Side-chain changes in a minibinder against phosphoglycolate phosphatase

Target, phosphoglycolate phosphatase from Eubacteriales: MSKKGIIFDLDGTLWNASTQVVPAWNIVLNRHSELDKQITINDMKGFMGKTINVIAEIMFPEMDLEKSVEILKECCNEEQRYLRKHGGILYPKLNETLKLLSENYSLYIVSNCQDGYVQAFLDYHKLWSYFKDIEMSGRTGKSKGENIKIIIERNKLNESVYVGDTNGDLEGANYAGIPFIYAEYGFGQLDNMKYSINNIFDINRIVGSIL

Starting binder, 94 residues: QIPITIEYDPKKGVVRLTIGGFSQTADINNREGIEVLIFFIRFMLEDPEEAERLFRRVLETTGMPGEAAEEAMALFKERLAALLEHEAELAAAQ

Backbone model:
Amino acid sequence: MSKKGIIFDLDGTLWNASTQVVPAWNIVLNRHSELDKQITINDMKGFMGKTINVIAEIMFPEMDLEKSVEILKECCNEEQRYLRKHGGILYPKLNETLKLLSENYSLYIVSNCQDGYVQAFLDYHKLWSYFKDIEMSGRTGKSKGENIKIIIERNKLNESVYVGDTNGDLEGANYAGIPFIYAEYGFGQLDNMKYSINNIFDINRIVGSIL
Amino acid sequence: QIPITIEYDPKKGVVRLTIGGFSQTADINNREGIEVLIFFIRFMLEDPEEAERLFRRVLETTGMPGEAAEEAMALFKERLAALLEHEAELAAAQ
Repeated sequence: MSKKGIIFDLDGTLWNASTQVVPAWNIVLNRHSELDKQITINDMKGFMGKTINVIAEIMFPEMDLEKSVEILKECCNEEQRYLRKHGGILYPKLNETLKLLSENYSLYIVSNCQDGYVQAFLDYHKLWSYFKDIEMSGRTGKSKGENIKIIIERNKLNESVYVGDTNGDLEGANYAGIPFIYAEYGFGQLDNMKYSINNIFDINRIVGSIL
Repeated sequence: QIPITIEYDPKKGVVRLTIGGFSQTADINNREGIEVLIFFIRFMLEDPEEAERLFRRVLETTGMPGEAAEEAMALFKERLAALLEHEAELAAAQ
């Protein structure tokens, strides 16, 4: 029997945590009062799916990269602390979707987040039983596409699809050589995608024709 | 007593909420802006009753229309209920 996998991005695909991350990051930035820096919800939407190094260059283009990355790691630690306590906002029907998909497919997460972020999601929302494996750029130091390939090889997947919401997700799927399902409801703006969904539950309708 | 300031710009529909020297700005005409304020309050105030009273003060200060204010309070209570349920589950697991 062919081993078939569905590999998900996290932010903008399975949950929206942006409204918790913004105040968590601003709390950290307030502690660094010399920076005189705050972010907005629109700033955070633009950061979603990017690596910490890319975000650091956007937020602090004049600062030494090592220093700015350290500040953002502090922000990421604070966001994980709050997300473990408060959770994020799950997209509608996520639990139902994962339950149905897991009957016929192995499920995975690959994200461009820091180590511990995916675990905070799985711990708070009690979703560990649905996912066979996870990977994060902050753990491996590798690109999203490279981490998708790692998941495929490590789990010996014969067929797989990547589900994401940004151009970076599309690029990652293309790098790994697998089909992409575009989550229209997330943070990105992609046009003319071969496969798209406007809610997570719609994966059940289309994934059989892809895998 | 933690100092609390609520500043509202009715032309922009923006609130700046300051709790204990920490500030958060949000567009109160936007569901996401309301969510940001809810979580800021929840992060800064551990007492659920105190947090709810502050959120009501914010809505009253902005003069939010009754239906919108009811929706915002329902959202706040939904987030509070989820937090209390999670805390109860953690306590039972200990």

The site is mostly helical. The binder's third strand lies against target Pro23, Asn26, Ile27 and Asn30. Its first helix runs from target Thr19 and Lys45 across to Tyr82, and its third helix meets target Lys85, Tyr124 and Lys126. All structures and effects described here come from a structural model and remain untested by experiment.

The first variant is H86W, at a third-helix histidine that rests on target Tyr124. Under H86W, the interface is predicted to become neither stronger nor weaker. Tryptophan rests on the same tyrosine, and binder Val36 picks up target Val22. The larger ring seems to add little, and the starting sequence remains the working design.

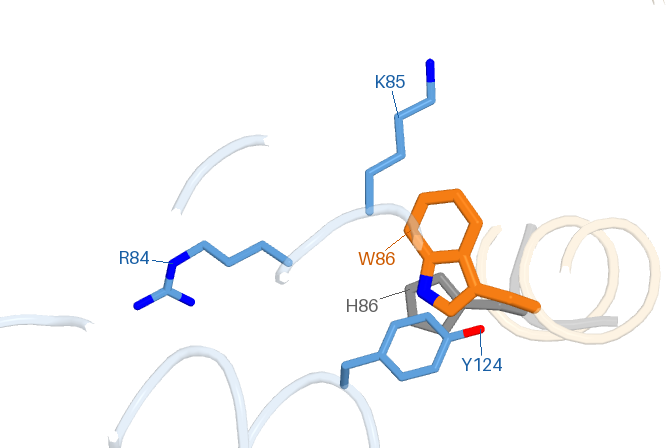
H86W beside target Arg84, Lys85 and Tyr124, with the old side chain gray, the new one orange and target residues blue. These views use one predicted model apiece and draw its polar contacts as dashes; the discussion ignores those that don't recur across predictions.

Next come F22K, F43S and E46P. Binder Phe22, on the strand, lies against target Ile27, Asn30 and Arg31. Phe43, on the first helix, covers target Gln20, Pro23, Ala24, Ile27, Tyr82 and His86, while loop residue Glu46 grazes target Lys85. When these changes enter the working design, predicted binding is greatly weakened. Lys22 keeps target Asn30 but sits near the like charge of Arg31, Ser43 reaches only target Tyr82, and Pro46 makes no lasting contact. Losing both aromatic rings is a plausible cause, though the effects cannot be separated.

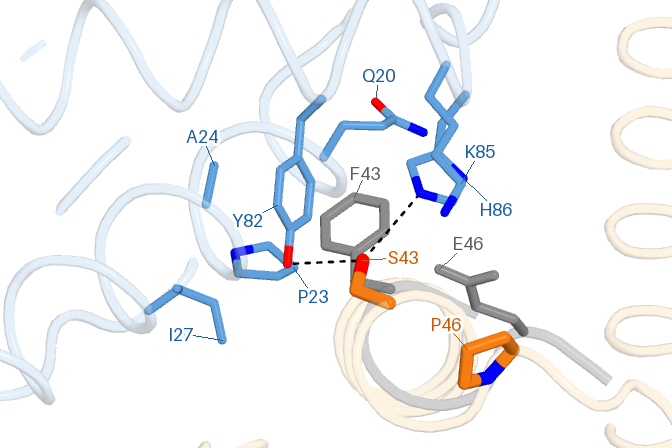
F43S and E46P, with target Pro23, Ile27, Tyr82 and Lys85.

H86R returns to the binder histidine on target Tyr124. H86R vs. the working design: equivalent in the model. Arginine keeps that contact, and binder Val36 again gains target Val22. Histidine, tryptophan and arginine all offer a flat group, which may be enough here. The change is not kept.

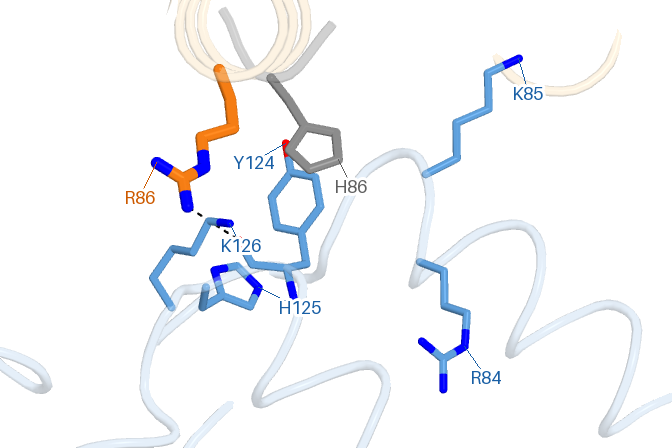
H86R, with target Arg84, Tyr124, His125 and Lys126.

F43D puts a short acid in place of the ring that spans target Pro23, Ile27, Tyr82 and their neighbors. Under F43D, the interface is expected to become stronger. Asp43 forms salt bridges with target Arg81 and Lys85 and hydrogen bonds with Tyr82 and His86. Binder Glu32 gains a hydrogen bond to target Asn16, and binder Val36 meets target Pro23, while binder Met44 and Arg79 lose their packing. Pairing with the basic patch apparently outweighs both the lost nonpolar contact and the nearby negative charge of target Glu78. F43D joins the working design.

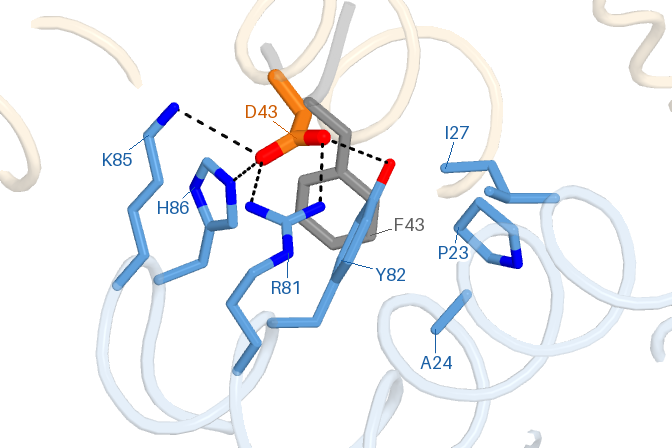
F43D, with target Ile27, Arg81, Tyr82, Lys85 and His86.

E32N, L83H and E89K come together. Binder Glu32, on the first helix, pairs with target Lys45, bonds to Asn16 and touches Thr19 and Ile41. On the third helix, Leu83 leans on target Lys85 and His86, and Glu89 pairs with target Lys126. With these changes introduced, predicted binding is much weaker. The model cannot place the binder reliably, so no new contacts can be read. Removing salt bridges from both helices may be responsible.

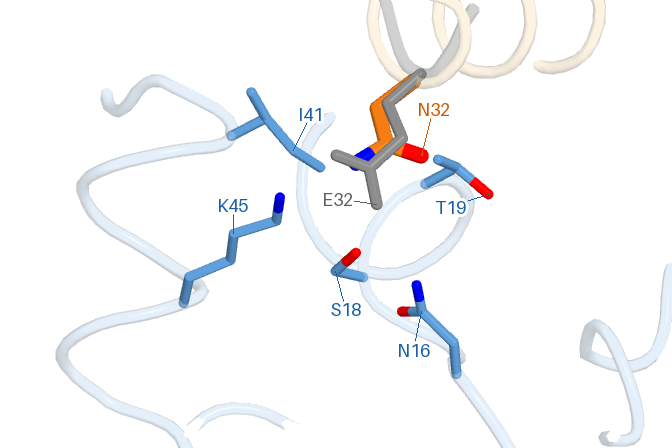
E32N overlaid on the working design's pose, with target Asn16, Thr19, Ile41 and Lys45.

Q24R changes the strand glutamine that touches target Pro23 and hydrogen-bonds to Asn26. Q24R vs. the working design: far weaker by prediction. No dependable bound arrangement emerges. This single change marks the position as sensitive, perhaps because a longer, charged side chain cannot reproduce the glutamine's fit.

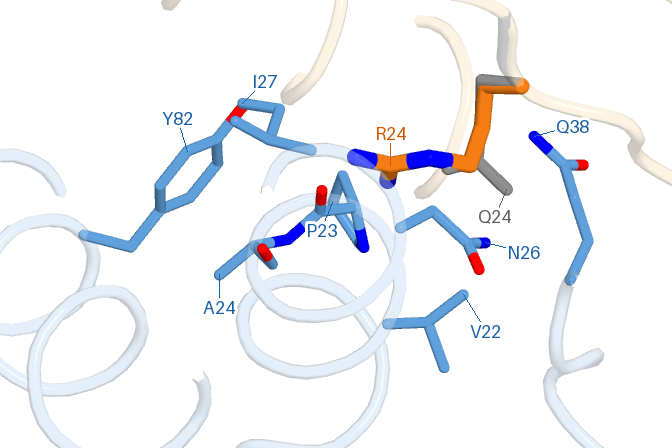
Q24R overlaid on the working design's pose, with target Pro23, Asn26 and Gln38.

V36A trims a first-helix valine that sits against target Thr19, Pro23 and Ile41. Under V36A, the modelled interface stays about as strong. Alanine still reaches target Thr19 and Pro23 but not Ile41, and binder Asp43 loses its hydrogen bond to target Tyr82. A small nonpolar group seems sufficient. The working design keeps valine.

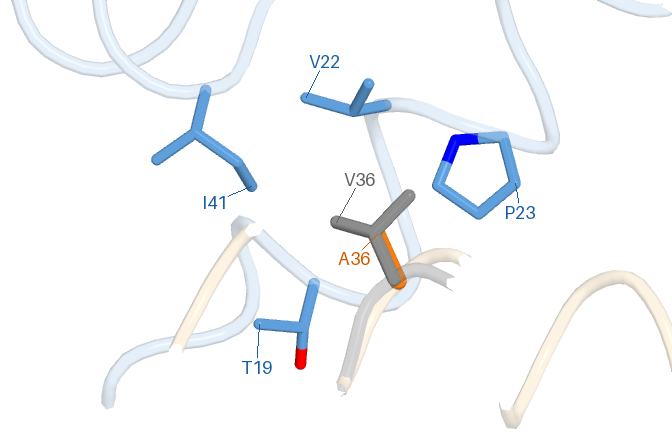
V36A, with target Thr19, Val22, Pro23 and Ile41.

The next variant combines D43Q, R79L and H86E. Binder Asp43 bridges target Arg81 and Lys85, and third-helix Arg79 brushes target Ile89. Binder His86 now bonds to the backbone of target Arg84 and touches Lys85 and Tyr124. When the three are introduced, computed binding is weakened. Gln43 turns to the backbone of target Gln20 and Ala24, Leu79 stays marginal, and Glu86 only skims the surface. New contacts elsewhere, including binder Met44 on target Ile27, seem not to repay the lost salt bridges and histidine contacts.

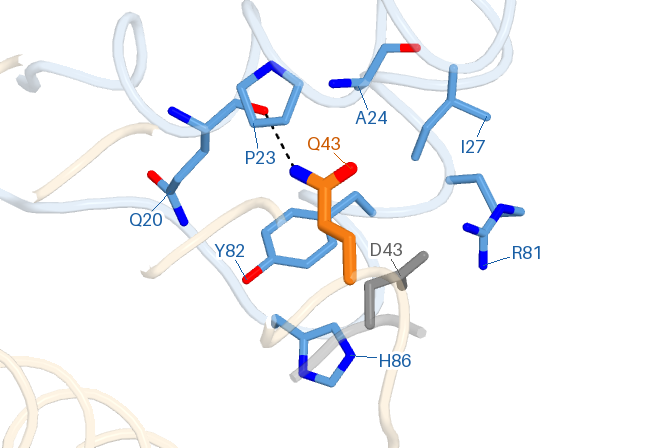
D43Q, with target Gln20, Ala24, Arg81 and Tyr82.

F39L replaces a first-helix ring lying over target Thr19, Gln20 and His86. Against the working design, F39L is predicted to be far weaker. Leucine keeps target Gln20 and His86 but loses Thr19. Binder Phe40 also leaves target Pro23, and Asp43 loses its hydrogen bond to target His86. The ring probably both fills this space and seats the helix for its neighbors.

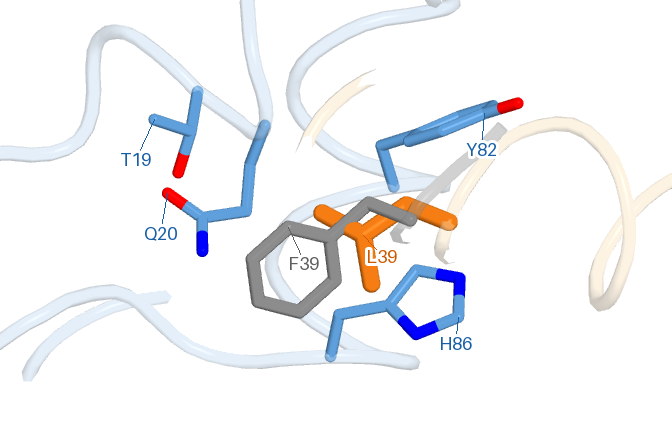
F39L, with target Thr19, Gln20, Tyr82 and His86.

F22P, E35D and D43S alter the strand ring on target Ile27, a first-helix glutamate on target Thr19, and the aspartate at the basic patch. Under these changes, the interface is expected to become much weaker. Pro22 touches only target Asn30, Asp35 stays on target Thr19, and Ser43 keeps only target Tyr82. Lost packing and charge pairing may both contribute, and proline, which lacks a backbone NH, generally suits strands poorly.

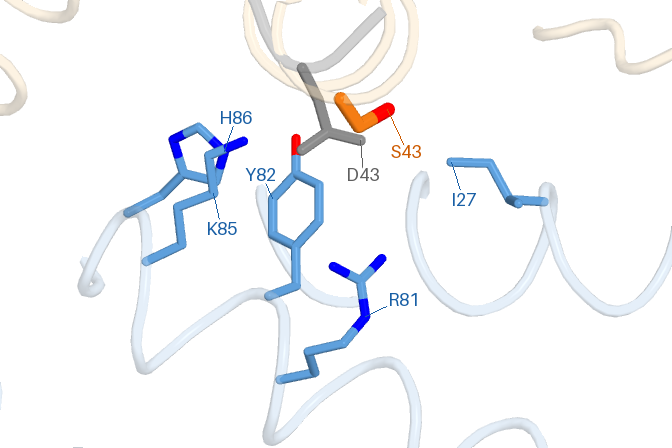
D43S within the combined variant, with target Arg81, Tyr82, Lys85 and His86.

D43L swaps the acid paired with target Arg81 and Lys85 for a nonpolar side chain of similar shape. When D43L enters the working design, predicted binding is weakened. Leucine settles against target Ile27 and Tyr82, with no salt bridges or side-chain hydrogen bonds. Nonpolar packing appears to be only a partial substitute.

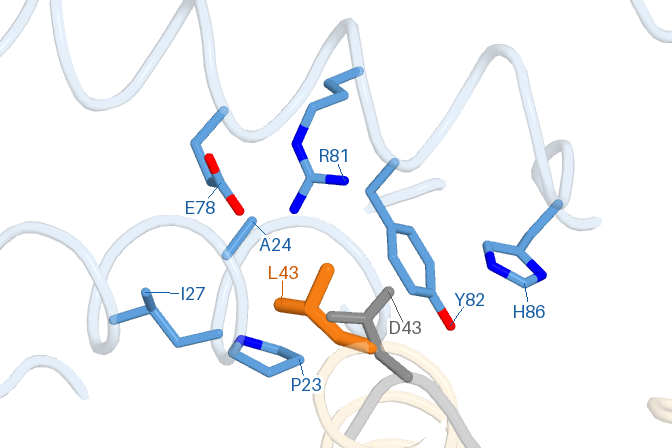
D43L, with target Ile27, Glu78, Arg81 and Tyr82.

D43S now appears alone, at the same aspartate, which also bonds to target Tyr82 and His86. D43S vs. the working design: far weaker in the model. Serine merely touches target Tyr82. It offers neither aspartate's charge nor leucine's nonpolar surface, which may explain the larger drop. It is enough by itself to produce a large loss like that of the earlier variant with F22P and E35D.

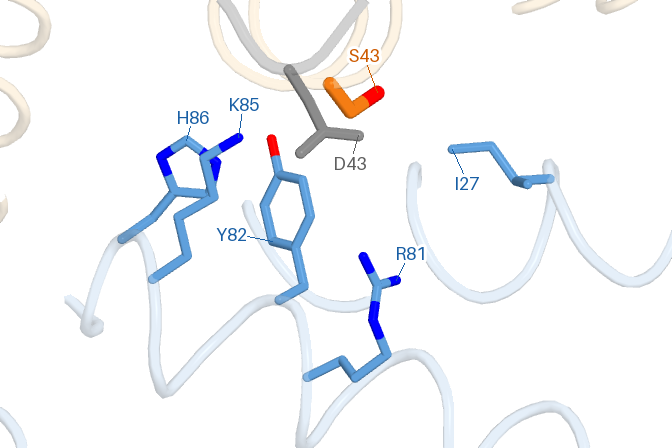
D43S alone, with target Ile27, Arg81, Tyr82 and Lys85.

D43E lengthens the acid facing target Arg81 and Lys85 by one methylene. Under D43E, the interface is predicted to become weaker. Glutamate keeps the salt bridges and the bond to target His86, and it is no longer close to Glu78, but the hydrogen bond to Tyr82 goes. V36A loses that bond without evident cost, so the contacts do not fully explain the result. A more flexible side chain may cost more to hold in place.

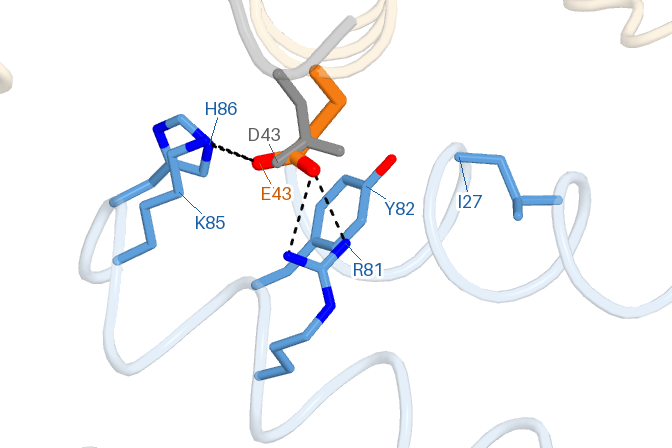
D43E, with target Arg81, Tyr82, Lys85 and His86.

F22K, F40A and E89Q change the strand ring on target Ile27, Asn30 and Arg31, a first-helix ring on target Pro23, and the acid paired with target Lys126. When they are introduced, modelled binding is weakened. All three new side chains make only glancing contact. The strand's hydrogen bonds also rearrange: binder Gly21 replaces Ser23 at target Asn30, and binder Gln24 trades target Asn26 for the Pro23 backbone. The cost may be shared among the changes.

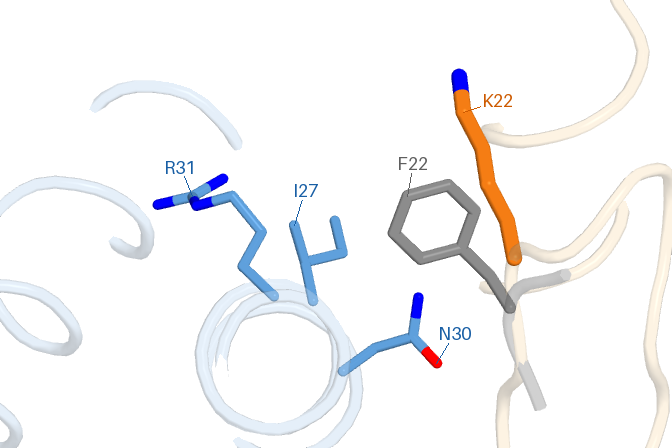
F22K, with target Ile27, Asn30 and Arg31.

S23I, Q24F and T25E rewrite a stretch of the strand. Binder Ser23 makes backbone hydrogen bonds to target Asn30 and Gln38, Gln24 bonds to target Asn26, and Thr25 grazes target Gln38. This variant vs. the working design: far weaker by prediction. Ile23 keeps the backbone bonds and Glu25 remains peripheral. Phe24 covers target Val22, Pro23 and Asn26 but cannot make the glutamine's hydrogen bond, and binder Asp43 loses its bond to target His86. Position 24 is a reasonable suspect given Q24R, though it is not isolated here.

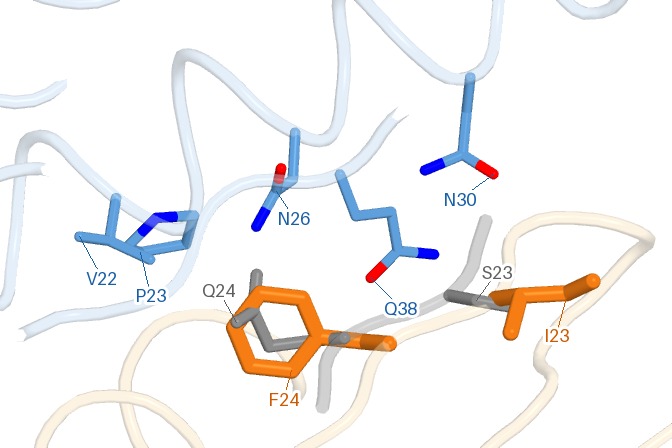
Q24F and S23I, with target Val22, Pro23, Asn26, Asn30 and Gln38.

E35L, R42L and A81E follow. Binder Glu35 rests on target Thr19, Arg42 skims target Lys85 and His86, and Ala81 has no stable contact with the target. Under these changes, the interface is predicted to become much stronger. Leu35 stays on target Thr19, Leu42 remains marginal and Glu81 makes no lasting contact. Binder Asp43 gains a backbone hydrogen bond to target Lys85 and packing against His86.

These modest shifts do not readily account for so large a gain. Leucine may suit the threonine's methyl group, and removing an arginine while adding a glutamate may ease the approach to a basic surface. No single change can take the credit, and all three join the working design.

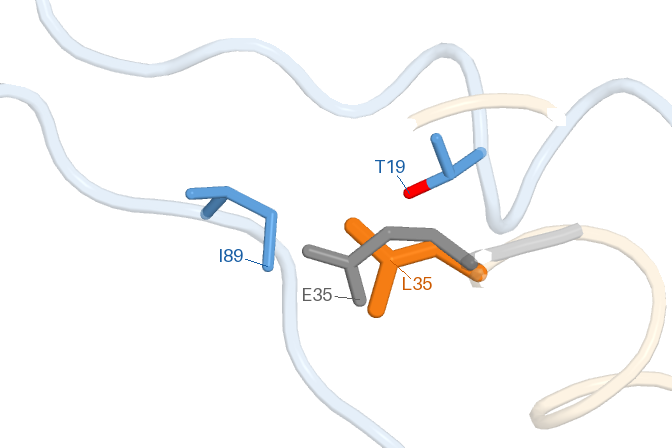
E35L, with target Thr19 and Ile89.

F22H, Q24Y and L83F act on the ring against target Ile27 and Asn30, the glutamine at target Pro23 and Asn26, and the leucine on target Lys85 and His86. When they enter the new working design, computed binding is greatly weakened. His22 hardly reaches target Ile27, and Tyr24 lies on target Val22 and Asn26 without the hydrogen bond. Phe83 keeps the leucine's partners, although binder His86 comes off target Lys85. The strand changes look the likelier cause.

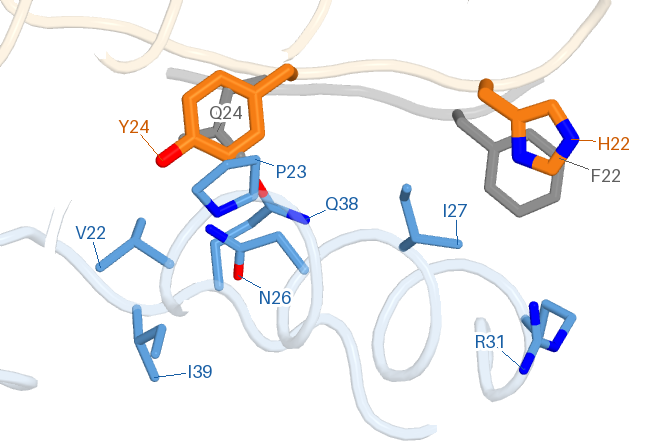
Q24Y and F22H, with target Val22, Pro23, Asn26 and Ile27.

F22K, S23I and Q24R replace consecutive strand residues that meet target Ile27, Asn30 and Asn26, respectively. Against the working design, this variant is predicted to be far weaker. The model finds no trustworthy placement for the binder. That matches Q24R alone in the earlier working design, so the arginine may be sufficient to explain it.

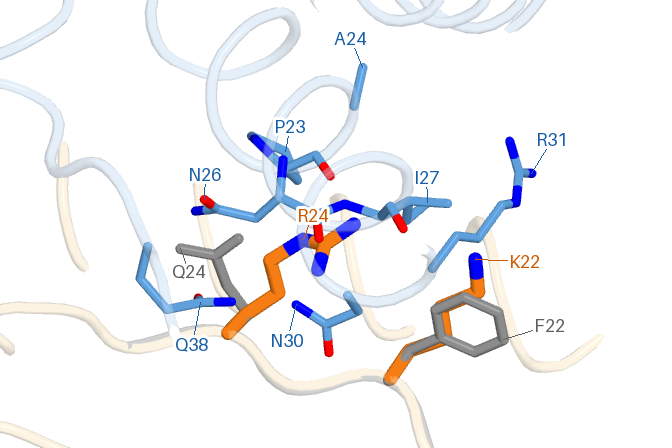
Q24R and F22K overlaid on the working design's pose, with target Asn26, Ile27, Asn30 and Arg31.

The best design overall carries E35L, R42L, F43D and A81E. It is predicted to bind far better than the start, and its interface is modelled with confidence.

Final sequence: QIPITIEYDPKKGVVRLTIGGFSQTADINNREGILVLIFFILDMLEDPEEAERLFRRVLETTGMPGEAAEEAMALFKERLEALLEHEAELAAAQ

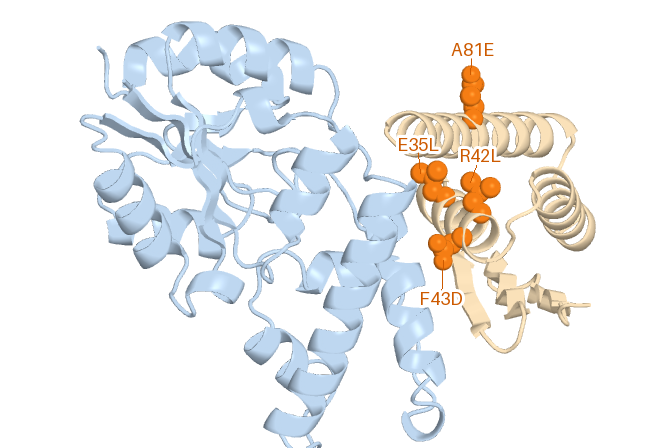
The whole final complex, with the target pale blue, the binder pale orange and side chains that differ from the start as orange spheres.

The predictions favor a short acid at binder position 43, facing target Arg81, Lys85, Tyr82 and His86. Aspartate does better there than phenylalanine, leucine or glutamate, and far better than serine. On the same helix they favor the Phe39 ring over leucine against target Thr19 and Gln20, while position 36 accepts valine or alanine. Binder Leu35, Leu42 and Glu81 are favored as a set.

On the strand, the predictions favor the neutral amide of Gln24 bonded to target Asn26. Evidence from combined changes also supports keeping binder Phe22 on target Ile27, and binder Glu32 and Glu89 opposite target Lys45 and Lys126. Binder Leu83 supplies packing on target Lys85 and His86, though it is never changed alone, and binder position 86 accepts histidine, tryptophan or arginine. The clearest things to avoid are arginine at 24, leucine at 39 and serine at 43. Every variant that replaces Phe22 or puts an aromatic ring at 24 is also predicted to bind less well.